The target is CcdB, a type II toxin-antitoxin system toxin from Providencia.

Target sequence: MQFIVYEYKRVSHYKMFVDVQSDIVNTPGRRMVIPLIESHNLSEKVSHSLFPVVNINGNDYRVMTTELTSVSETVMGKVTSDICTDADTIKNAINLMFWGV

Starting minibinder sequence: GDEEIEALLLSLARRYGLEGPQDVITVAESAVATVLERRGDEQGEDSEESQRRRLREFRRLARRIRRVMQRIVARQQ

Folding the sequences together gives this model.
Amino acid sequence: MQFIVYEYKRVSHYKMFVDVQSDIVNTPGRRMVIPLIESHNLSEKVSHSLFPVVNINGNDYRVMTTELTSVSETVMGKVTSDICTDADTIKNAINLMFWGV
Amino acid sequence: GDEEIEALLLSLARRYGLEGPQDVITVAESAVATVLERRGDEQGEDSEESQRRRLREFRRLARRIRRVMQRIVARQQ
């Protein structure tokens, strides 16, 4: 579901990812997602426009927009948060990555 | 090779405005992690052995990335 944050079901460099695929776009068995890393892994100088900060259960993460990819639904684990309030920020980062605007 | 990794690191730094060496490393390691996760996902191989193999490969590439970045920093001094 769009803007829901999930844990990976397996050992991964990434703990969590956010689903960014529109709910009206059907791709059986797969979703387009962006992985999240803890915010301390990137300095404050790194673009907040391209790599936004989101808060998940009291902790800050960077949206690694350049790592947008598809995943099998089978690796989508426990729901950890709904960040739909960050939707415009994430959409703007995706637009910046693809269109430069 | 190491020359290809260097080209990647310099490209990431320029393309995404990454000024700190650690930021370049973080973005590069994230890119490697994404490729390896996708490869495992596409193959459907999520056994414990497959996961350990991918983790070893990630660690090997991460060490190489860090070593190459250190060389870049040393030359720019």
């Amino acid at each position: 579901m769009q803007f829901i944050v999930y844990e990976y079901k397996r050992v991964s460099h990434y703990k969590m990812f956010v689903d960014v695929q529109s709910d009206i776009v059907n791709t059986p068995g797969r979703r387009m997602v962006i992985p999240l890393i803890e915010s301390h892994n990137l300095s404050e100088k790194v673009s907040h426009s391209l790599f936004p900060v989101v808060n998940i259960n009291g902790n800050d993460y960077r949206v690694m927009t350049t790592e947008l990819t598809s995943v099998s639904e089978t690796v989508m684990g426990k729901v950890t948060s709904d960040i739909c309030t960050d939707a415009d920020t994430i959409k703007n980062a995706i637009n910046l990555m693809f269109w430069g605007v | 090779g190491d020359e290809e990794i260097e080209a990647l690191l310099l490209s990431l730094a320029r393309r995404y405005g990454l000024e700190g060496p650690q930021d370049v490393i973080t973005v590069a390691e994230s890119a490697v992690a994404t490729v390896l996760e996708r490869r495992g996902d596409e193959q459907g191989e999520d056994s414990e052995e497959s996961q350990r193999r991918r983790l070893r490969e990630f660690r090997r590439l991460a060490r190489r990335i860090r070593r190459v970045m250190q060389r870049i920093v040393a030359r720019q001094q």

All structures and binding outcomes here are computed predictions, not measurements.

## Variant 1: Gly20Glu, Ala31His

With Gly20Glu and Ala31His, the binder ranks higher than the starting design and becomes the baseline. Loop residue Gly20 has no steady contact, whereas Glu20 packs against the target's Lys45 and forms a salt bridge with it. In helix 2, Ala31 only grazes target Tyr14 and Glu67, but His31 packs on Glu67 and hydrogen-bonds to it. Both substitutions give a charged target residue a partner, so either could explain the gain.

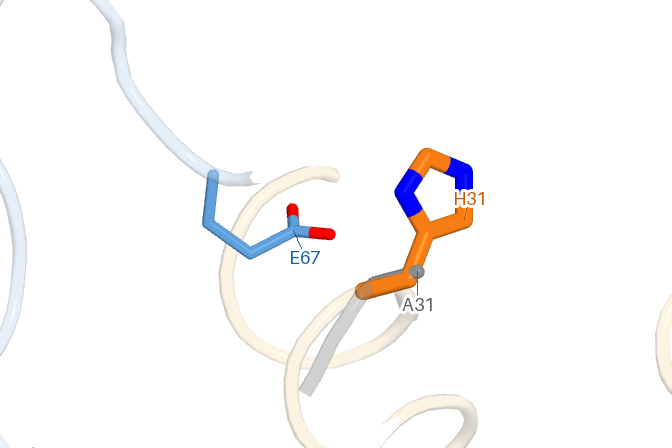
Ala31His beside target Glu67, with the old side chain gray, the new one orange and target residues blue. In every panel, a dashed line is a polar contact in that particular model; the text goes by what most predictions agree on, which may be fewer bonds.

## Variant 2: Glu29Lys

Glu29Lys ranks level with the baseline and is dropped. Neither side chain at this helix 2 position holds a target contact, which probably explains why reversing the charge matters so little.

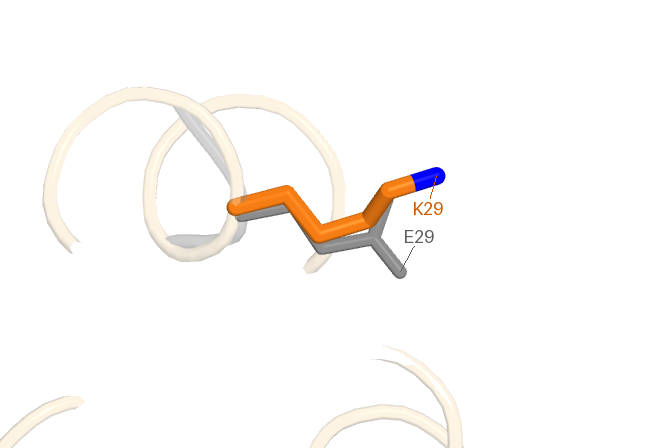
Glu29Lys, with no target residue close enough to draw.

## Variant 3: Ser50Ala

Ser50Ala scores about the same as the baseline, which stays. Neither serine nor alanine at this helix 3 site engages the target. As in variant 2, binder Glu37 stops packing on target Ser12, at no evident cost.

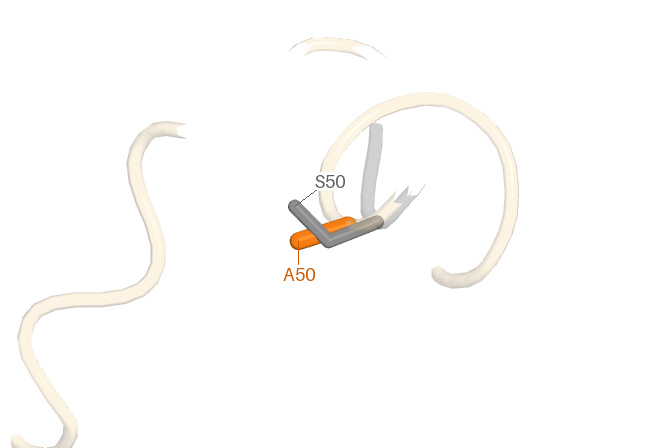
Ser50Ala, with no target residue in range.

## Variant 4: Tyr16Met, Arg38Ile

Together, Tyr16Met and Arg38Ile are expected to hurt and are discarded. Tyr16, in helix 1, lies against target Leu50 and Thr66, while the slimmer methionine meets Phe51 instead. Position 38 just brushes target Thr69 either way. Binder Leu55 gains packing on target Val11, but His31 loses target Glu67 and Asp41 loses its hydrogen bond to the target's Ser72 backbone. The binder may sit less well without the aromatic ring, though neither substitution is tested alone.

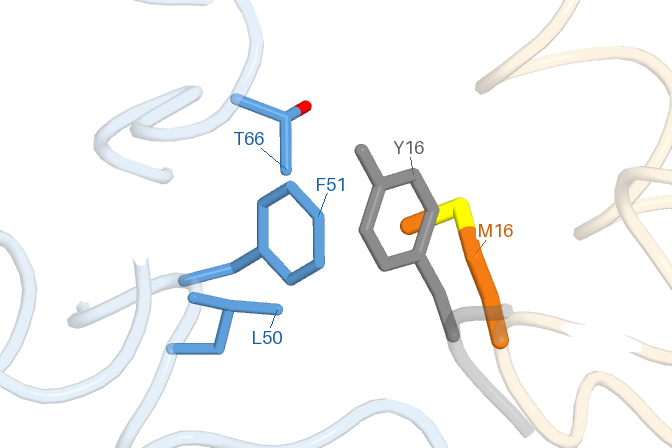
Tyr16Met with target Leu50, Phe51 and Thr66.

## Variant 5: Asp23His, Ser30Asn, Asp41Thr, Phe58Tyr

Combining Asp23His, Ser30Asn, Asp41Thr and Phe58Tyr puts the design far below the baseline, which is retained. No reliable bound arrangement emerges, so only the old contacts can guide us.

Binder Asp23 packs against target Leu42, Ser43 and Val46 and hydrogen-bonds to Ser43, including its backbone. Binder Ser30 rests on target Tyr14, and Phe58 on target His13. Binder Asp41 forms a salt bridge with target Arg30 and bonds to the Ser72 backbone. Any of these could be the costly one to disturb.

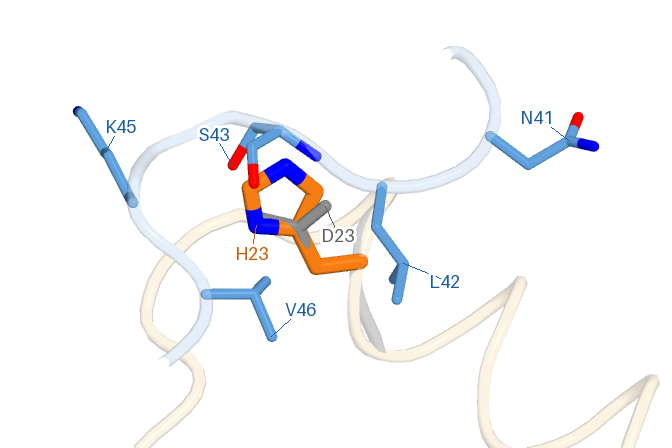
Asp23His laid onto the baseline pose, with target Asn41, Leu42, Ser43, Lys45 and Val46.

## Variant 6: Thr26Ser, Glu37Pro

The pair Thr26Ser and Glu37Pro ranks far lower and is rejected; its placement on the target is uncertain. Binder Thr26 packs on target Asn41 and Leu42 and hydrogen-bonds to the Asn41 backbone. Serine keeps the hydroxyl but lacks the methyl group. Binder Glu37 engages target Arg10 and Ser12, and proline removes its carboxylate and may also distort helix 2.

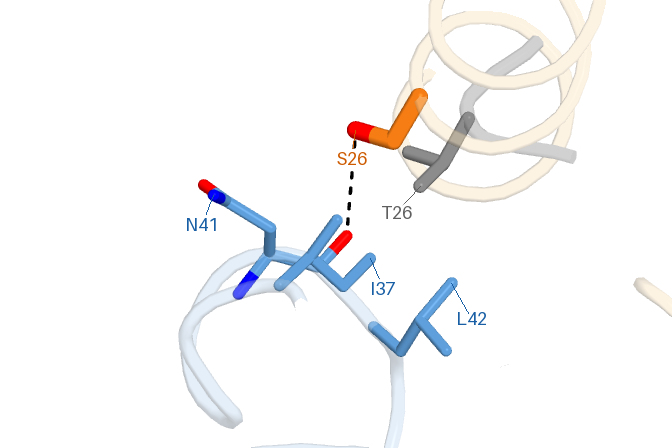
Thr26Ser with target Ile37, Asn41 and Leu42.

## Variant 7: Tyr16Leu, Leu18Met, Val27Arg, Arg38Tyr

Tyr16Leu, Leu18Met, Val27Arg and Arg38Tyr together score far below the baseline, give no dependable pose and are dropped. The binder again gives up Tyr16 and also alters Leu18, which packs on target Val46. Val27 lies lightly against target Leu42 and Met64, a nonpolar patch that may suit arginine poorly, while Arg38 hardly reaches target Thr69. The individual effects cannot be separated.

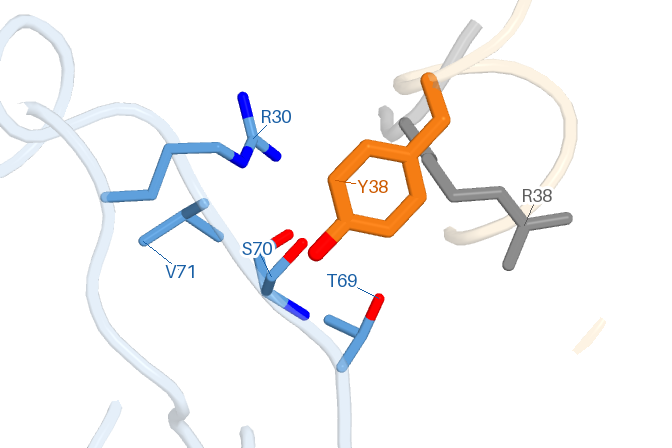
Arg38Tyr laid onto the baseline pose, with target Arg30, Thr69, Ser70 and Val71.

## Variant 8: Val35Ala, Glu49Ala, Arg66Lys, Gln70Ala

The set Val35Ala, Glu49Ala, Arg66Lys and Gln70Ala ranks higher and becomes the baseline. None of these positions in helices 2 and 3 holds a target contact before or after, and binder Ser30 even loses its packing on target Tyr14. Contacts do not explain the gain. Alanine favors helices, so a steadier binder fold is one possibility.

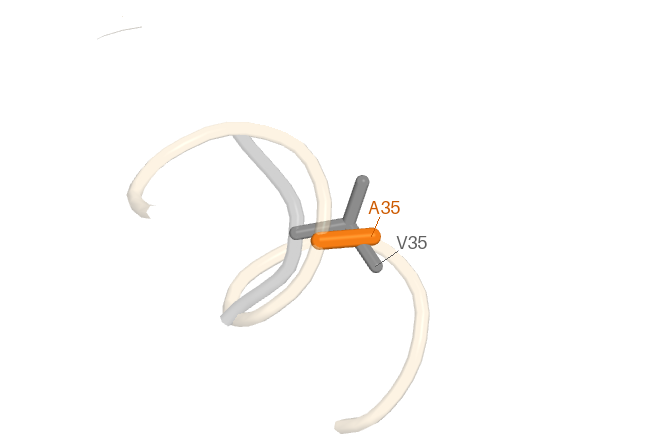
Val35Ala, with no target residue near enough to show.

## Variant 9: Arg71Glu

Arg71Glu leaves the ranking essentially unchanged and is not kept. This charge reversal in helix 3 neither makes nor breaks a steady target contact.

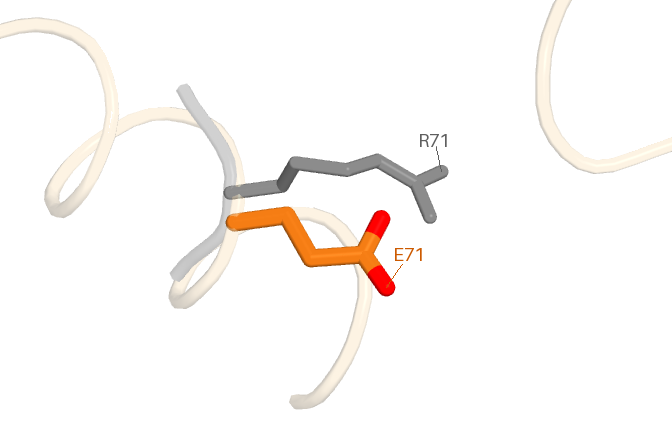
Arg71Glu, with no target residue in range.

## Variant 10: Gln43Arg

With Gln43Arg, the score is on a par with the baseline, which stands. The added positive charge in helix 2 finds no steady partner on the target, and the glutamine has none to lose.

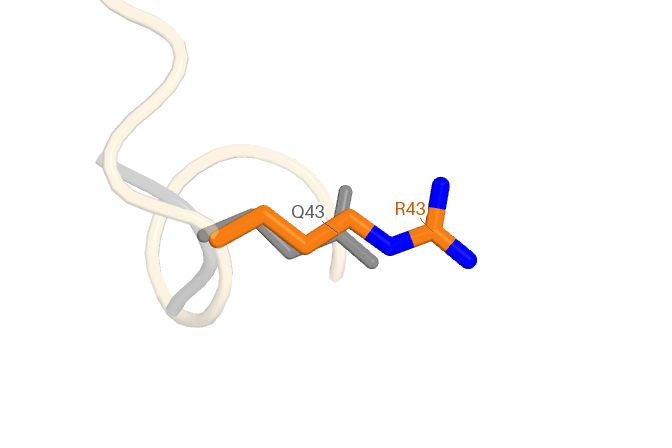
Gln43Arg, with no target residue close enough to draw.

## Variant 11: Asp23Val, Asp41Thr

Asp23Val with Asp41Thr is expected to hurt greatly and is discarded. The complex cannot be modelled with confidence. Valine's side chain cannot hydrogen-bond to target Ser43, and threonine cannot form a salt bridge with target Arg30. Variant 5 replaces the same aspartates, which suggests that at least one anchors helix 2.

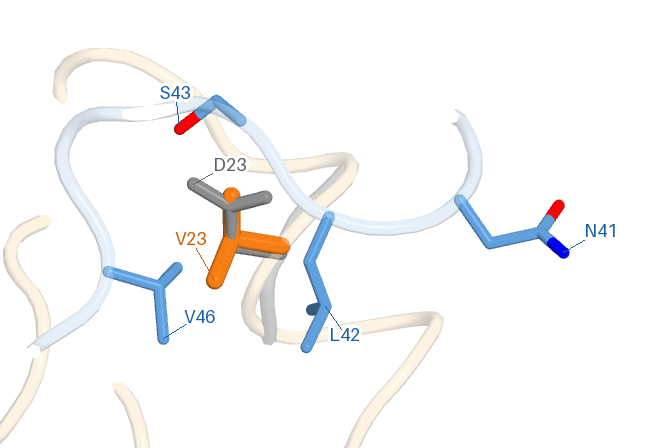
Asp23Val laid onto the baseline pose, with target Asn41, Leu42, Ser43 and Val46.

## Variant 12: Glu19Tyr, Ser30Lys, Arg38Gln, Gln51Leu

A variant carrying Glu19Tyr, Ser30Lys, Arg38Gln and Gln51Leu ranks far lower, lacks a trustworthy pose and is set aside. Binder Ser30 hydrogen-bonds through the backbone with target Tyr14, close enough that lysine might crowd the site. Binder Gln51 packs on target Arg10 and bonds to the Val11 backbone, a bond leucine's side chain cannot make. Glu19 only skims target Lys45, while Arg38 bonds to target Ser70 but sits near the like-charged Arg30. No single cause stands out.

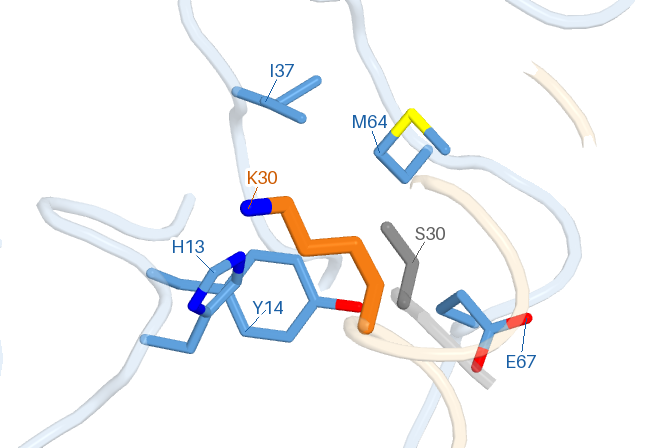
Ser30Lys with target His13, Tyr14, Ile37, Met64 and Glu67.

## Variant 13: Phe58Ile

Phe58Ile scores above the baseline and replaces it. In helix 3, phenylalanine packs on target His13, whereas isoleucine scarcely reaches it. Binder Glu37 gains a salt bridge with target Arg10 and a hydrogen bond to the His13 backbone, and binder Arg52 now packs on target Val11.

In exchange, binder Ala33 loses its packing on target Tyr14, Thr34 its hydrogen bond to target Glu67, and Asp46 its salt bridge with target Arg10. The smaller side chain may let this target loop settle more favorably against the binder.

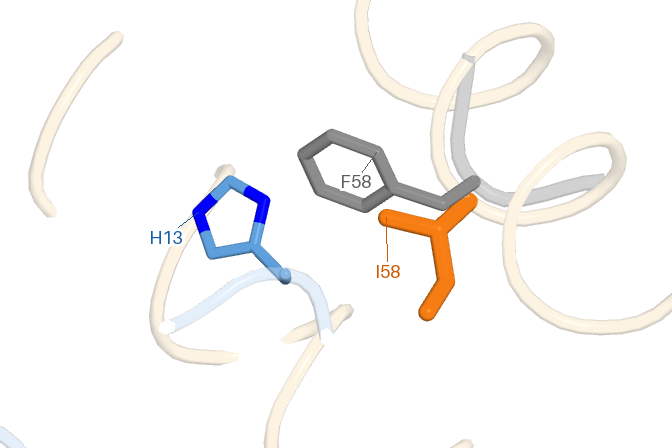
Phe58Ile beside target His13.

## Variant 14: Glu37Gln, Glu48Ala

Glu37Gln plus Glu48Ala falls far below the baseline in score and is dropped. Gln37 keeps the hydrogen bond to target Ser12 but loses the packing there, the Arg10 salt bridge and the bond to the His13 backbone. Binder Asp41 also loses its salt bridge with target Arg30, and Arg52 leaves target Val11. Since Glu48 only grazes Val11, the missing charge at 37 is the likelier cause, though it is not isolated.

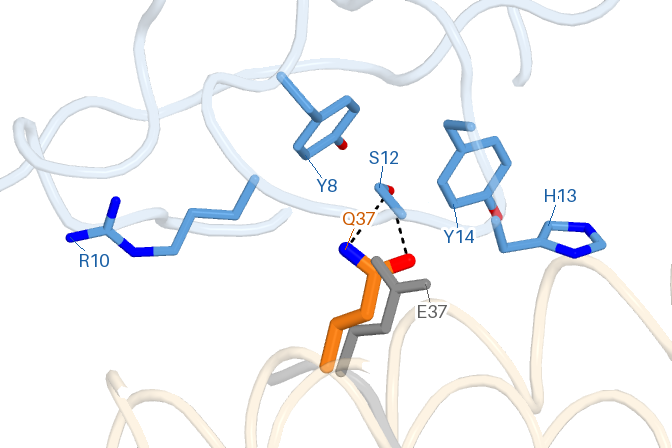
Glu37Gln with target Tyr8, Arg10, Ser12, His13 and Tyr14.

## Variant 15: Leu18Lys, Glu19Leu, Asp41Glu, Arg59Lys

Taken together, Leu18Lys, Glu19Leu, Asp41Glu and Arg59Lys rank lower, so the baseline holds. Lys18 gives up the packing on target Val46, which Leu19 takes over. Glu41 keeps its bonds to target Arg30 and Ser72, adds a salt bridge with Arg10, and packs on Val71 and Ser72. Position 59 stays out of contact, and binder Tyr16 gains target Phe51. Losing Leu18 may outweigh these additions, but the contacts give no clear explanation.

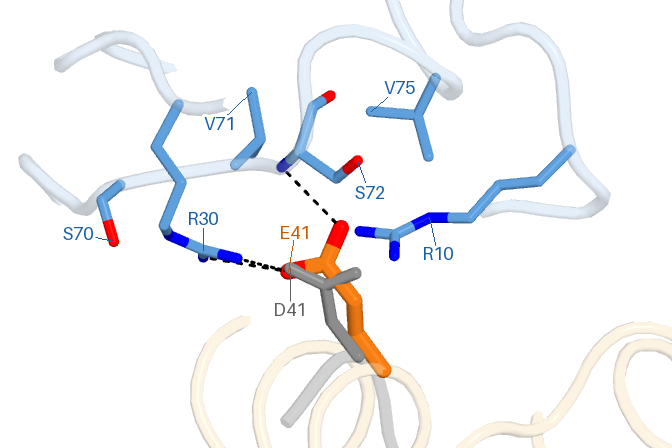
Asp41Glu with target Arg10, Arg30, Ser70, Val71, Ser72 and Val75.

## Variant 16: Glu20Arg, Asp23Asn, Glu37Lys, Arg38Leu

Glu20Arg, Asp23Asn, Glu37Lys and Arg38Leu are jointly expected to hurt badly and are not kept. No convincing bound structure is found. Positive charges now replace the acidic partners of target Lys45 and Arg10, probably turning attraction into repulsion. Asn23 also removes the charge beside target Ser43, while the replaced Arg38 has only slight contact with target Thr69 and Ser70.

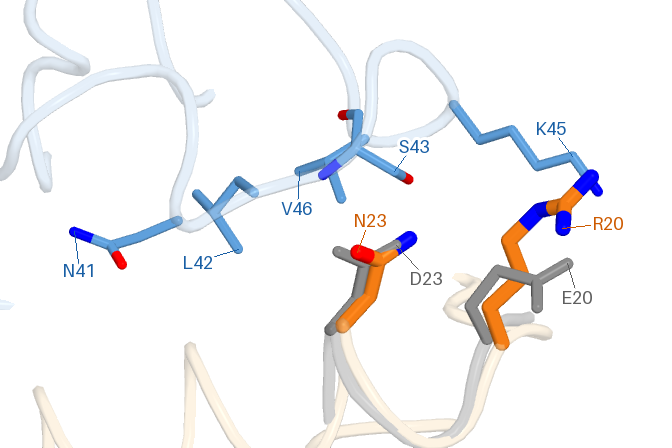
Asp23Asn and Glu20Arg laid onto the baseline pose, with target Asn41, Leu42, Ser43, Lys45 and Val46.

## Variant 17: Glu37Asp

Glu37Asp scores below the baseline and is rejected. Aspartate keeps the charge but is a methylene shorter. It retains only the hydrogen bond to target Ser12, no longer reaching Arg10 or the His13 backbone. Read alongside Glu37Gln, this suggests the position needs both length and negative charge.

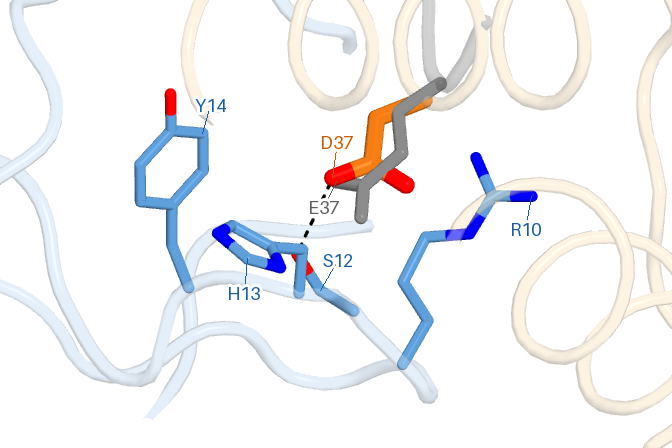
Glu37Asp with target Arg10, Ser12, His13 and Tyr14.

## What the target asks of a binder

The best design is variant 13, which ranks far above the start and has a confidently predicted interface. It carries Gly20Glu, Ala31His, Val35Ala, Glu49Ala, Phe58Ile, Arg66Lys and Gln70Ala.

Final sequence: GDEEIEALLLSLARRYGLEEPQDVITVAESHVATALERRGDEQGEDSEASQRRRLREIRRLARRIKRVMARIVARQQ

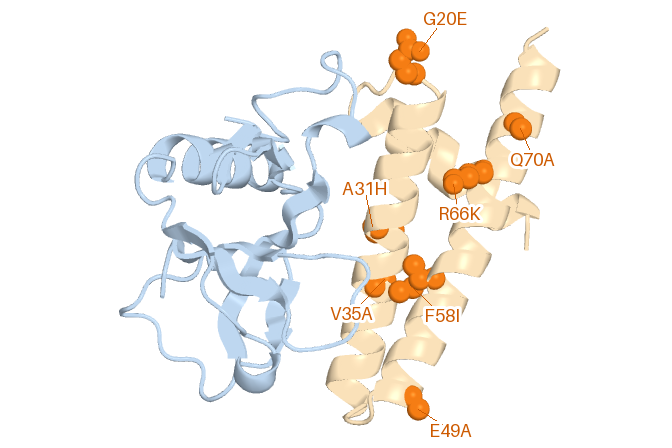
The final complex, with the target pale blue, the binder pale orange and side chains that differ from the start as orange spheres.

The predictions favor acidic binder residues opposite the target's basic ones: Glu20 for Lys45, Asp41 for Arg30 and, most directly tested, a full-length Glu37 for Arg10. They also favor keeping Asp23 against target Ser43, Thr26 against Asn41, and Ser30 and Thr34 against Tyr14, although none of these is varied alone.

Nonpolar packing comes from binder Tyr16 on target Leu50 and Thr66, and from Leu18 on target Val46. Binder Gln51, Arg52 and Leu55 cover target Val11, and isoleucine is preferred to phenylalanine at binder position 58, near His13. His31 has no steady contact in the final model, so its role is uncertain.

The predictions argue against shortening Glu37, neutralizing or reversing the interface acids, and probably against proline in helix 2 or bulk at position 30. Binder positions 29, 43, 50 and 71 tolerate the substitutions tried but show no predicted benefit from them.